# Mutating an antibody against a Rhizobium DUF982 protein

The starting design is an antibody Fv set against the helices and loops of a DUF982 domain-containing protein from the Rhizobium/Agrobacterium group. All structures and outcomes here come from prediction, not experiment.

Target: MQIIWDKPVAAGEKLIFGPLEARRFLSEWPGMKGMNFAAADACVLRALDRRSSPDEARELFEIFLATGERTPDTDYKLAG

Starting design: VH: QVQLKQSDAELVKPGASVKISCKASGYTVTSFFLHWVKQKPEQGLDWIGYIDFKNGDTKYNEKFKDKVTLTADKSSSTASMHLNSLTSEDSAVYFCKRGYGIRDYWGQGTTLTVSS VL: DILMTQSHKFMSTSVGDRVSITCKASQDIKDFLAWYQQKPGRSPKVLIYSAYFRRTGVPDRFTGSGSGTDFTLTISNVQSEDLTDYFCQQDYGLPSTFGVGTKLELK

The two are predicted to dock like this:
């Protein structure tokens, strides 16, 4: 059975209903694959394997979408 | 801010049972699994399992399934690990932790000493 | 289970040096590798996740590299506070497993 989020996530004109669709979206992503991409991609895969909660994956996916066209996000820069 | 506060150190006798608790605050507890990790002195770490606060679902490392029972109380944001039939091999520091990577947070650890 | 091997339990270095700590997985884990630092009596602290990325607040002298089975944590310009324990963790499969650690000591 496919894991479905309580609320879908809007990715431009697309609605993403769960981690499987998010994984497909991330696999086709043509832009920068920085820290936010890496966090979302890993957590989506963990959620599909039931190693992380689907809600955590949705949160990270939303963060990635909010920052996905940028060079690495300052929120994840390691210069403290 | 995210905080995982664990119960105090325990000194117990072989054969007894013990409960170690982890109270979570500063985040939506139903959005993350809570993991448990064992660290023996001078040794590496072992992943014990996790519990989902949302529905009580658990997964266990096969190595611990007959030793450990995980529970969670969503209303108090508190997870508990129950260890049974204690032996000296169970003496360790036990951690609760949340998430991975950018969401990784650990409790302070609870030292369990099993001594006759 | 996926075995994570750190070949050196102890490594000696000096302040200002560059040191590399290695971790080898018993199977391909892609980039599902984290590096932790742990000081005595303290909880582990994630330094590097997804093999490459530093957690917020980790100094840039810590870098991660590798993928698949062979991974390296490199500490450039070692500081005295870096002389402690380091271990890797895979989160590619259940059970999640850890290396036994490498203790970095003053030479």
């Amino acid at each position: 059975m496919q894991i479905i989020w309580d609320k879908p996530v809007a990715a431009g004109e697309k609605l993403i209903f769960g981690p499987l669709e998010a994984r497909r979206f991330l696999s086709e992503w043509p832009g920068m694959k920085g820290m936010n991409f890496a966090a979302a991609d890993a957590c989506v895969l963990r959620a599909l394997d039931r190693r992380s909660s689907p809600d955590e994956a949705r949160e990270l996916f939303e963060i990635f979408l909010a920052t996905g066209e940028r060079t690495p996000d300052t929120d994840y820069k390691l210069a403290g | 801010q995210v905080q995982l506060k664990q119960s105090d150190a325990e000194l117990v006798k072989p054969g007894a049972s013990v409960k170690i608790s982890c109270k979570a605050s500063g985040y939506t507890v139903t959005s993350f699994f809570l993991h448990w990790v064992k660290q023996k002195p001078e040794q590496g770490l072992d992943w014990i399992g996790y519990i989902d606060f949302k529905n009580g679902d658990t997964k266990y490392n096969e190595k611990f399934k007959d030793k450990v029972t995980l529970t969670a109380d969503k209303s108090s944001s508190t997870a508990s690990m129950h260890l049974n039939s204690l032996t000296s091999e169970d003496s360790a520091v036990y951690f609760c932790k949340r998430g991975y990577g950018i969401r990784d947070y650990w409790g302070q650890g609870t030292t369990l000493t099993v001594s006759s | 289970d996926i075995l994570m091997t750190q070949s050196h339990k102890f490594m000696s270095t000096s302040v200002g040096d560059r040191v590399s700590i290695t971790c080898k997985a018993s199977q391909d884990i892609k980039d599902f590798l984290a590096w932790y630092q742990q000081k005595p009596g303290r909880s582990p602290k994630v330094l590097i996740y997804s093999a490459y990325f530093r957690r917020t607040g980790v100094p840039d002298r810590f870098t991660g590299s590798g993928s698949g089975t062979d991974f390296t944590l490199t500490i450039s310009n070692v500081q005295s506070e870096d002389l402690t324990d380091y271990f890797c963790q895979q989160d590619y499969g259940l059970p999640s497993t850890f290396g036994v650690g490498t203790k970095l000591e003053l030479k």

Numbering runs sequentially along each chain. The heavy chain covers target R50 through E56, with its CDR-H3 reaching A39, R46 and L60. The light chain lies along target G34 through R46 and also meets R51. Each candidate is compared with the reference, the best design so far.

## Light-chain Y49→H and D91→E

Q: What happens with framework Y49→H and CDR-L3 D91→E?

A: The pair is predicted to be severely damaging, and no reliable pose emerges. Y49 only grazes target M35, whereas D91 forms a salt bridge with R46 and a backbone hydrogen bond to R51. Glutamate keeps the charge but may be too long.

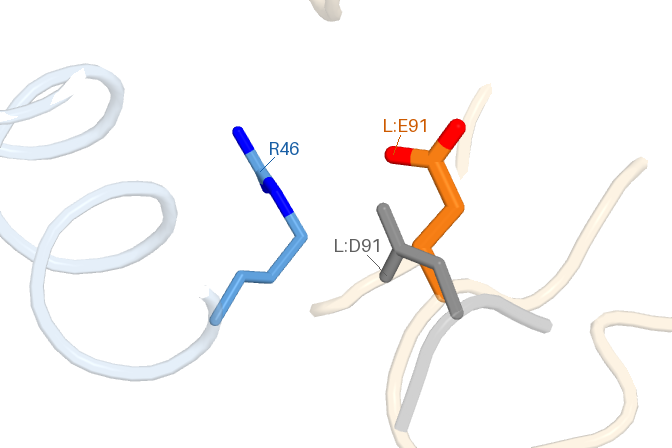
Light-chain D91→E near target R46, with the old side chain gray, the new one orange and target residues blue. Throughout, dashed lines are the polar contacts of just the one model drawn; some don't hold up in repeat predictions, and the text doesn't count them.

## Heavy-chain Y100→T and I102→K, light-chain R55→N

Q: How do Y100→T and I102→K in CDR-H3 fare with R55→N in CDR-L2?

A: Together they are expected to reduce affinity. T100 replaces packing on target R46 with a hydrogen bond. K102 gives up isoleucine's contacts with A39 and L60, merely brushing M35 and N36. Neither residue at light-chain 55 engages the target. Lost packing may outweigh the polar gain.

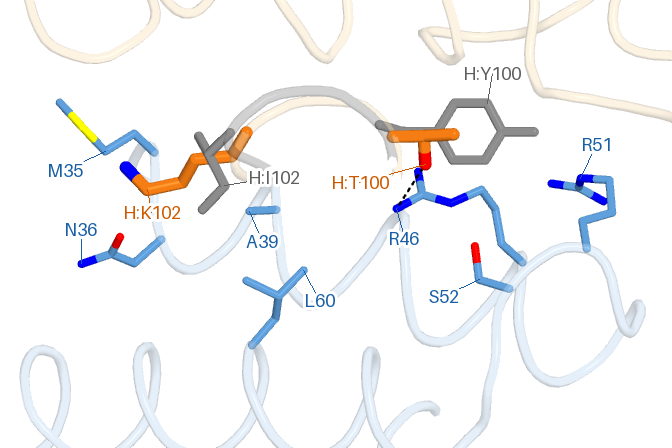
Heavy-chain Y100→T and I102→K with target N36, A39, R46 and L60.

## Heavy-chain S31→N, light-chain S50→D and D91→G

Q: What about S31→N in CDR-H1, S50→D in CDR-L2 and D91→G in CDR-L3?

A: This set is predicted to destabilize the complex greatly, leaving its pose uncertain. In the reference, S31 hydrogen-bonds through its backbone to target S53 and E56, and S50 skims A38. Glycine cannot bridge to R46, a plausible cause, though not an isolated one.

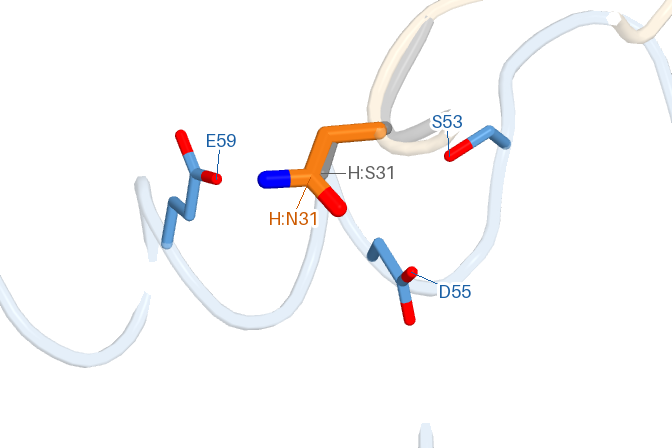
Heavy-chain S31→N, overlaid on the reference pose, near target S53, D55 and E59.

## Heavy-chain F33→N and H35→F

Q: What does moving a ring within CDR-H1, through F33→N and H35→F, do?

A: Affinity is expected to fall. F33 rests on target R51, S52 and S53, while N33 instead hydrogen-bonds to the R50 and R51 backbone. F35 packs against R51, which histidine hardly reaches. The pose shifts, suggesting that the original ring helps seat this loop.

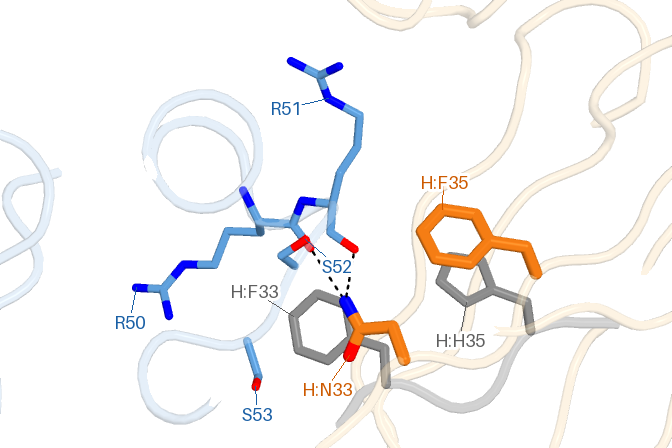
Heavy-chain F33→N and H35→F beside target R50 through S53.

## Heavy-chain G99→R, light-chain F53→I and L94→Y

Q: How does the interface take G99→R in CDR-H3, F53→I in CDR-L2 and L94→Y in CDR-L3?

A: The trio is predicted to be highly damaging, with no dependable pose. Originally, G99 sits just beside target E56, F53 covers G34, M35 and A38, and L94 leans on R51. Crowding or the missing ring could be responsible.

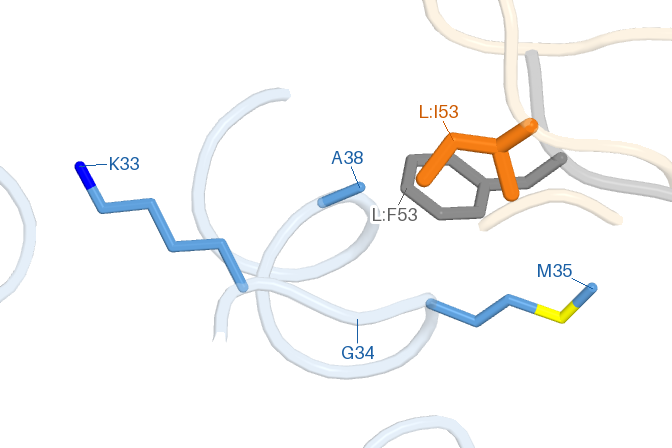
Light-chain F53→I near target G34, M35 and A38.

## Light-chain F53→Y

Q: What does a hydroxyl add in CDR-L2, through F53→Y?

A: It is predicted to be tolerated, with little change, so the reference stays. Tyrosine keeps the packing on target G34, M35 and A38 and adds a hydrogen bond to the K33 backbone, which apparently contributes little.

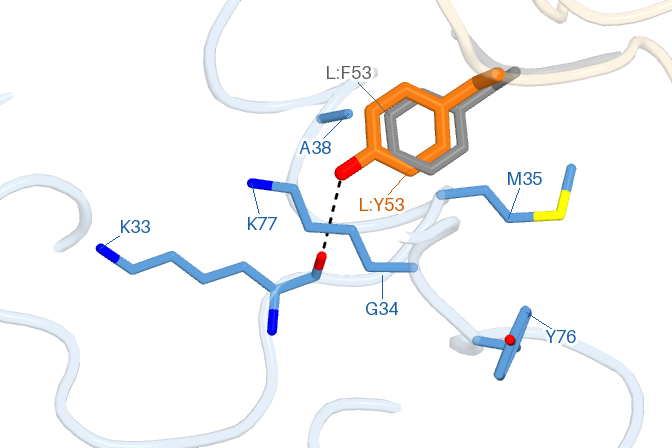
Light-chain F53→Y with target K33, G34, M35 and A38.

## Heavy-chain Y50→K, light-chain G93→Y

Q: What follows from Y50→K in CDR-H2 and G93→Y in CDR-L3?

A: A large drop in affinity is expected, and the pose is unresolved. Y50 packs on target R50 and hydrogen-bonds to its backbone, while G93 lies close to R51. Lysine may repel these arginines, and the new tyrosine may not fit.

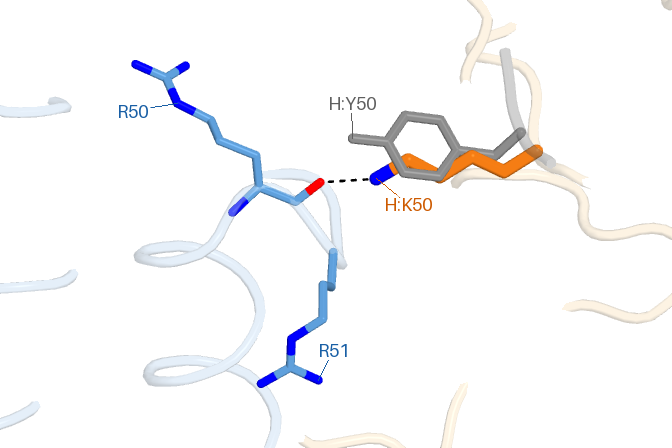
Heavy-chain Y50→K beside target R50 and R51.

## Heavy-chain R103→L, light-chain F53→Y

Q: How does R103→L in CDR-H3 combine with light-chain F53→Y?

A: The combination is predicted to stabilize the complex and becomes the reference. Arginine packs only on target L60, while leucine also reaches E56 and E59. Y53 keeps its packing, without the K33 bond. Heavy-chain S31 and Y100 gain hydrogen bonds to target D55 and E56, respectively. Since F53→Y alone is neutral, leucine probably drives the gain by fitting the helix surface better.

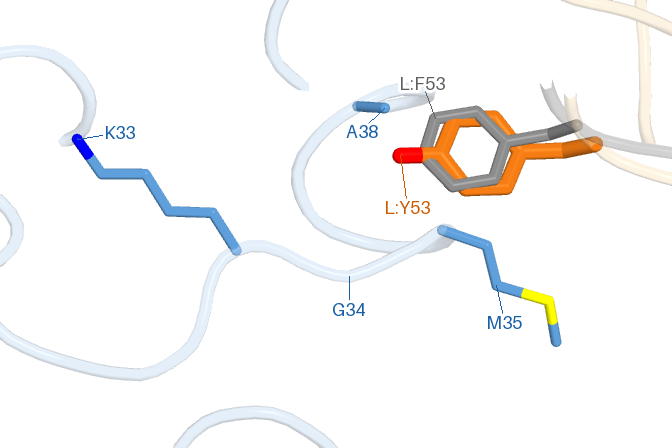
Light-chain F53→Y near target K33, G34, M35 and A38.

## Heavy-chain Y100→N, light-chain G93→S

Q: What comes of Y100→N in CDR-H3 and G93→S in CDR-L3?

A: Affinity is expected to hold steady, and the reference is unchanged. N100 preserves the contacts with target R46 and E56 and adds a hydrogen bond to S52. Like glycine, S93 only grazes R51. The ring at 100 seems dispensable.

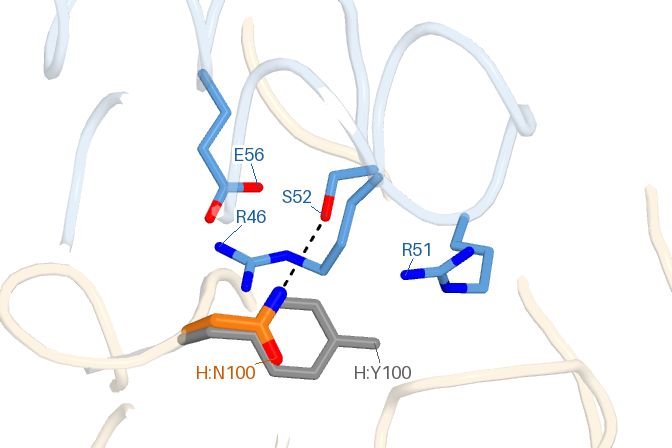
Heavy-chain Y100→N among target R46, R51, S52 and E56.

## Heavy-chain F32→E, light-chain Y53→S

Q: What happens when F32→E in CDR-H1 joins Y53→S in CDR-L2?

A: They are predicted to destabilize the complex sharply, and no clear pose forms. Glutamate would put negative charge where F32 packs against target E56. Serine is probably too small to cover G34, M35 and A38.

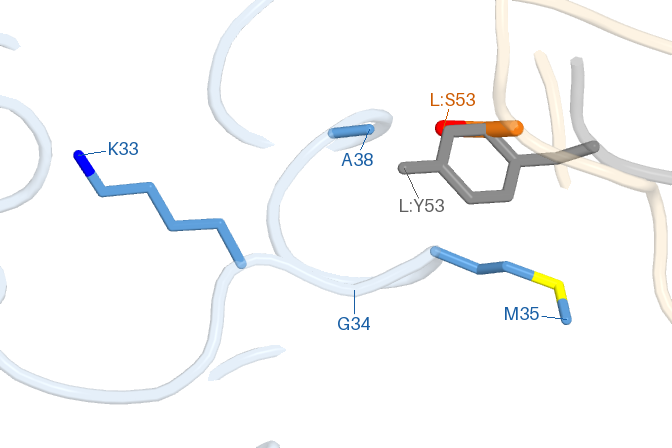
Light-chain Y53→S near target G34, M35 and A38.

## Light-chain F32→Y and S50→D

Q: How do F32→Y in CDR-L1 and S50→D in CDR-L2 perform?

A: These mutations are predicted to be damaging. Y32 still packs on target A42 and L45. D50, like serine, only skims A38 and A42, and now A39 and R46 too. Light-chain D91 loses its packing on R46. Added polarity may suit this alanine-rich face poorly.

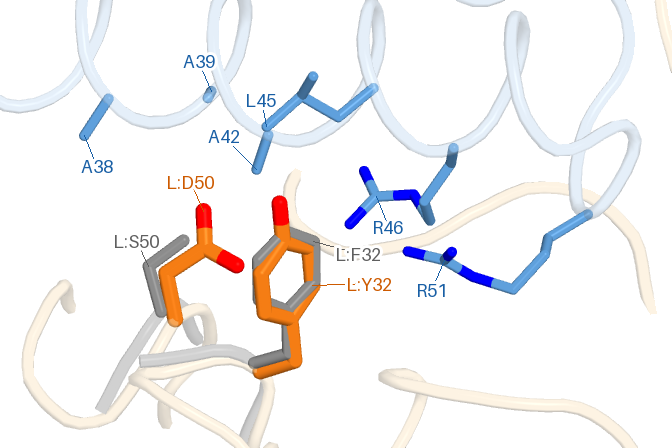
Light-chain F32→Y and S50→D along target A38, A42, L45 and R46.

## Heavy-chain Y100→N, light-chain G93→S and S96→E

Q: What if S96→E in CDR-L3 accompanies heavy-chain Y100→N and light-chain G93→S?

A: This candidate is expected to enhance affinity, and all three mutations enter the reference. N100 again bonds to target S52, and S93 stays marginal. The other two are neutral as a pair, which points to E96, although neither it nor serine steadily touches the target. Longer-range attraction to the target's arginines is one possibility.

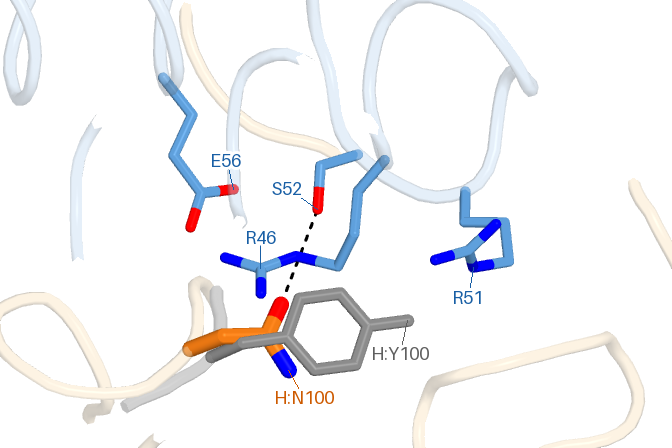
Heavy-chain Y100→N with target R46, R51, S52 and E56.

## Heavy-chain F33→W and N100→T, light-chain Y53→F

Q: What do F33→W in CDR-H1, N100→T in CDR-H3 and Y53→F in CDR-L2 bring?

A: Affinity is expected to decline steeply. W33 extends the packing to target R50, T100 trades the S52 hydrogen bond for bonds to R46 and E56, and F53 packs as before. Heavy-chain Y50 loses its bond to target R50, and S31 loses D55. Tryptophan may disturb its neighbors, but the contacts don't explain so large a loss.

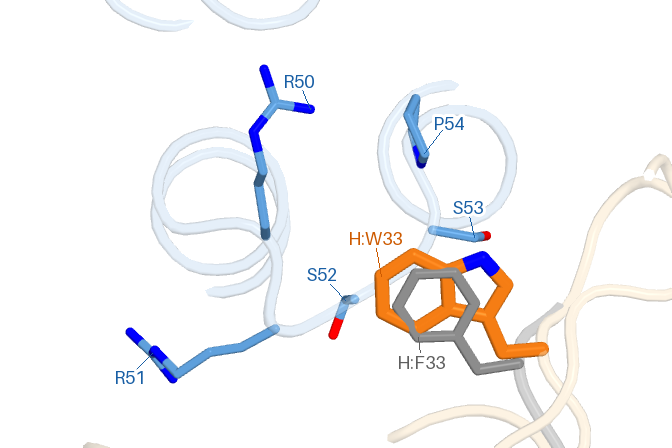
Heavy-chain F33→W over target R50 through P54.

## Heavy-chain Y50→F, light-chain Y53→E

Q: How do Y50→F in CDR-H2 and Y53→E in CDR-L2 turn out?

A: They are predicted to be strongly damaging. Lacking the hydroxyl, F50 loses the bond to the target R50 backbone and packs on R51 instead. E53 keeps M35 and A38 but leaves G34 uncovered. Either loss could matter.

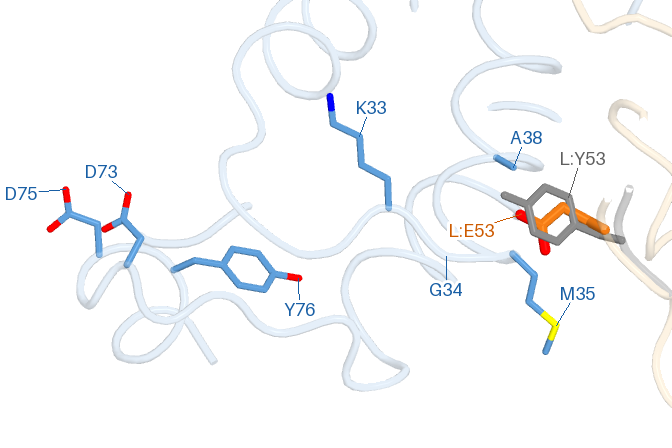
Light-chain Y53→E near target G34, M35 and A38.

## Heavy-chain I102→K

Q: What does I102→K in CDR-H3 do by itself?

A: It is predicted to be advantageous and joins the reference. Lysine retains isoleucine's packing on target A39 and L60 and adds a hydrogen bond to N36, as suits a greasy stem with a polar tip. Its earlier appearance lacked that packing, so its value probably depends on the surrounding residues.

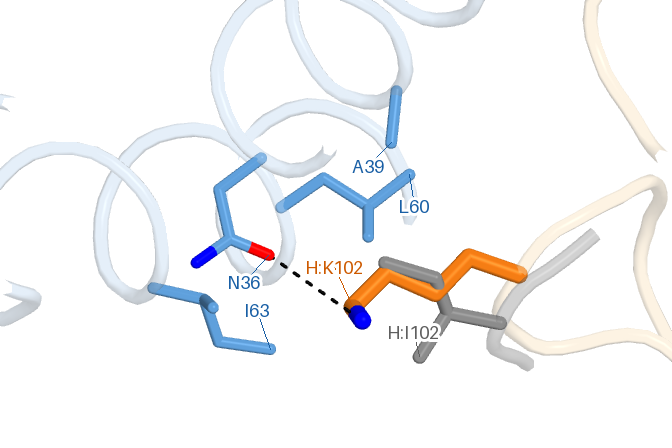
Heavy-chain I102→K among target N36, A39, L60 and I63.

## Light-chain F32→Y and D91→V

Q: What is the effect of F32→Y in CDR-L1 with D91→V in CDR-L3?

A: The complex is predicted to be heavily destabilized, with no trustworthy pose. In the reference, F32 packs on target A42, L45 and R46, and D91 pairs with R46. Valine cannot make that salt bridge, the likelier cause, since Y32 is compatible with a pose in an earlier candidate.

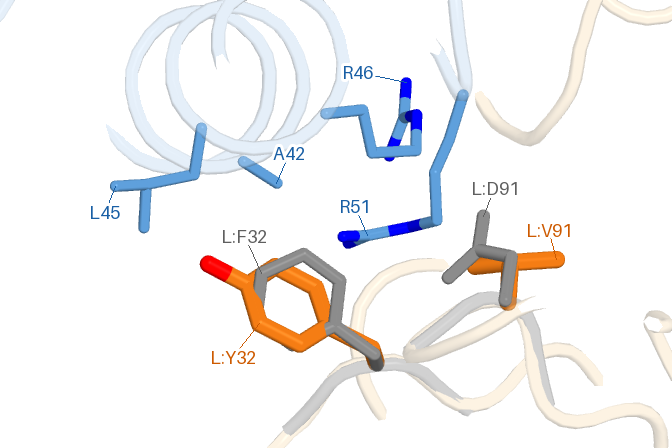
Light-chain F32→Y and D91→V, overlaid on the reference pose, near target A42, L45, R46 and R51.

## Heavy-chain F53→P and D104→E

Q: What results from F53→P in CDR-H2 and D104→E in CDR-H3?

A: The pair is expected to enhance affinity and is carried forward. Neither position steadily contacts the target, before or after, but heavy-chain K54 gains a salt bridge to target D6. Proline may reshape that loop, though the two mutations are not tested separately.

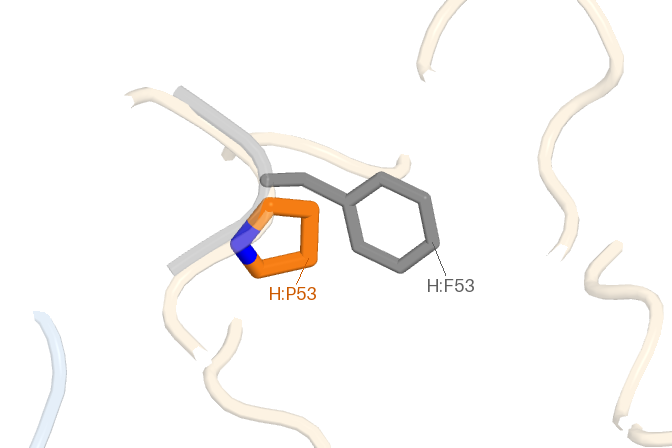
Heavy-chain F53→P, with no target residue close enough to draw.

## The final design

The best design carries heavy-chain F53→P, Y100→N, I102→K, R103→L and D104→E, plus light-chain F53→Y, G93→S and S96→E. Its interface is confidently modelled, and it is predicted to bind far better than the start.

Final design: VH: QVQLKQSDAELVKPGASVKISCKASGYTVTSFFLHWVKQKPEQGLDWIGYIDPKNGDTKYNEKFKDKVTLTADKSSSTASMHLNSLTSEDSAVYFCKRGNGKLEYWGQGTTLTVSS VL: DILMTQSHKFMSTSVGDRVSITCKASQDIKDFLAWYQQKPGRSPKVLIYSAYYRRTGVPDRFTGSGSGTDFTLTISNVQSEDLTDYFCQQDYSLPETFGVGTKLELK

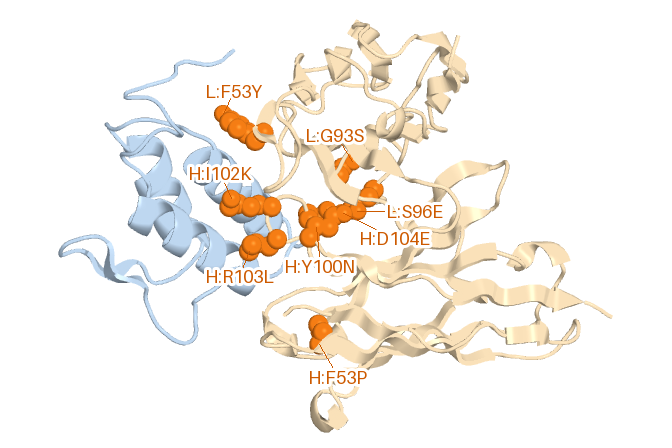
The final complex, with the target pale blue, the binder pale orange and mutated side chains as orange spheres.

## What this target wants

Around target R46 and R50 through S53, the predictions favor aspartate at light-chain 91, phenylalanine at heavy-chain 33 and tyrosine at heavy-chain 50. Along G34 through L45, they favor phenylalanine at light-chain 32 and either phenylalanine or tyrosine at light-chain 53.

On the heavy chain, they favor leucine at 103 against target L60, lysine at 102 when it can both pack and reach N36, and asparagine or tyrosine at 100. S31, F32 and K54 hold the target's acidic D55 and E56. Positions without direct contact, such as light-chain 96, can also help.

They argue against replacing light-chain D91, removing the ring at light-chain 53, or giving up packing for hydrogen bonds, though these warnings all rest on combined mutations.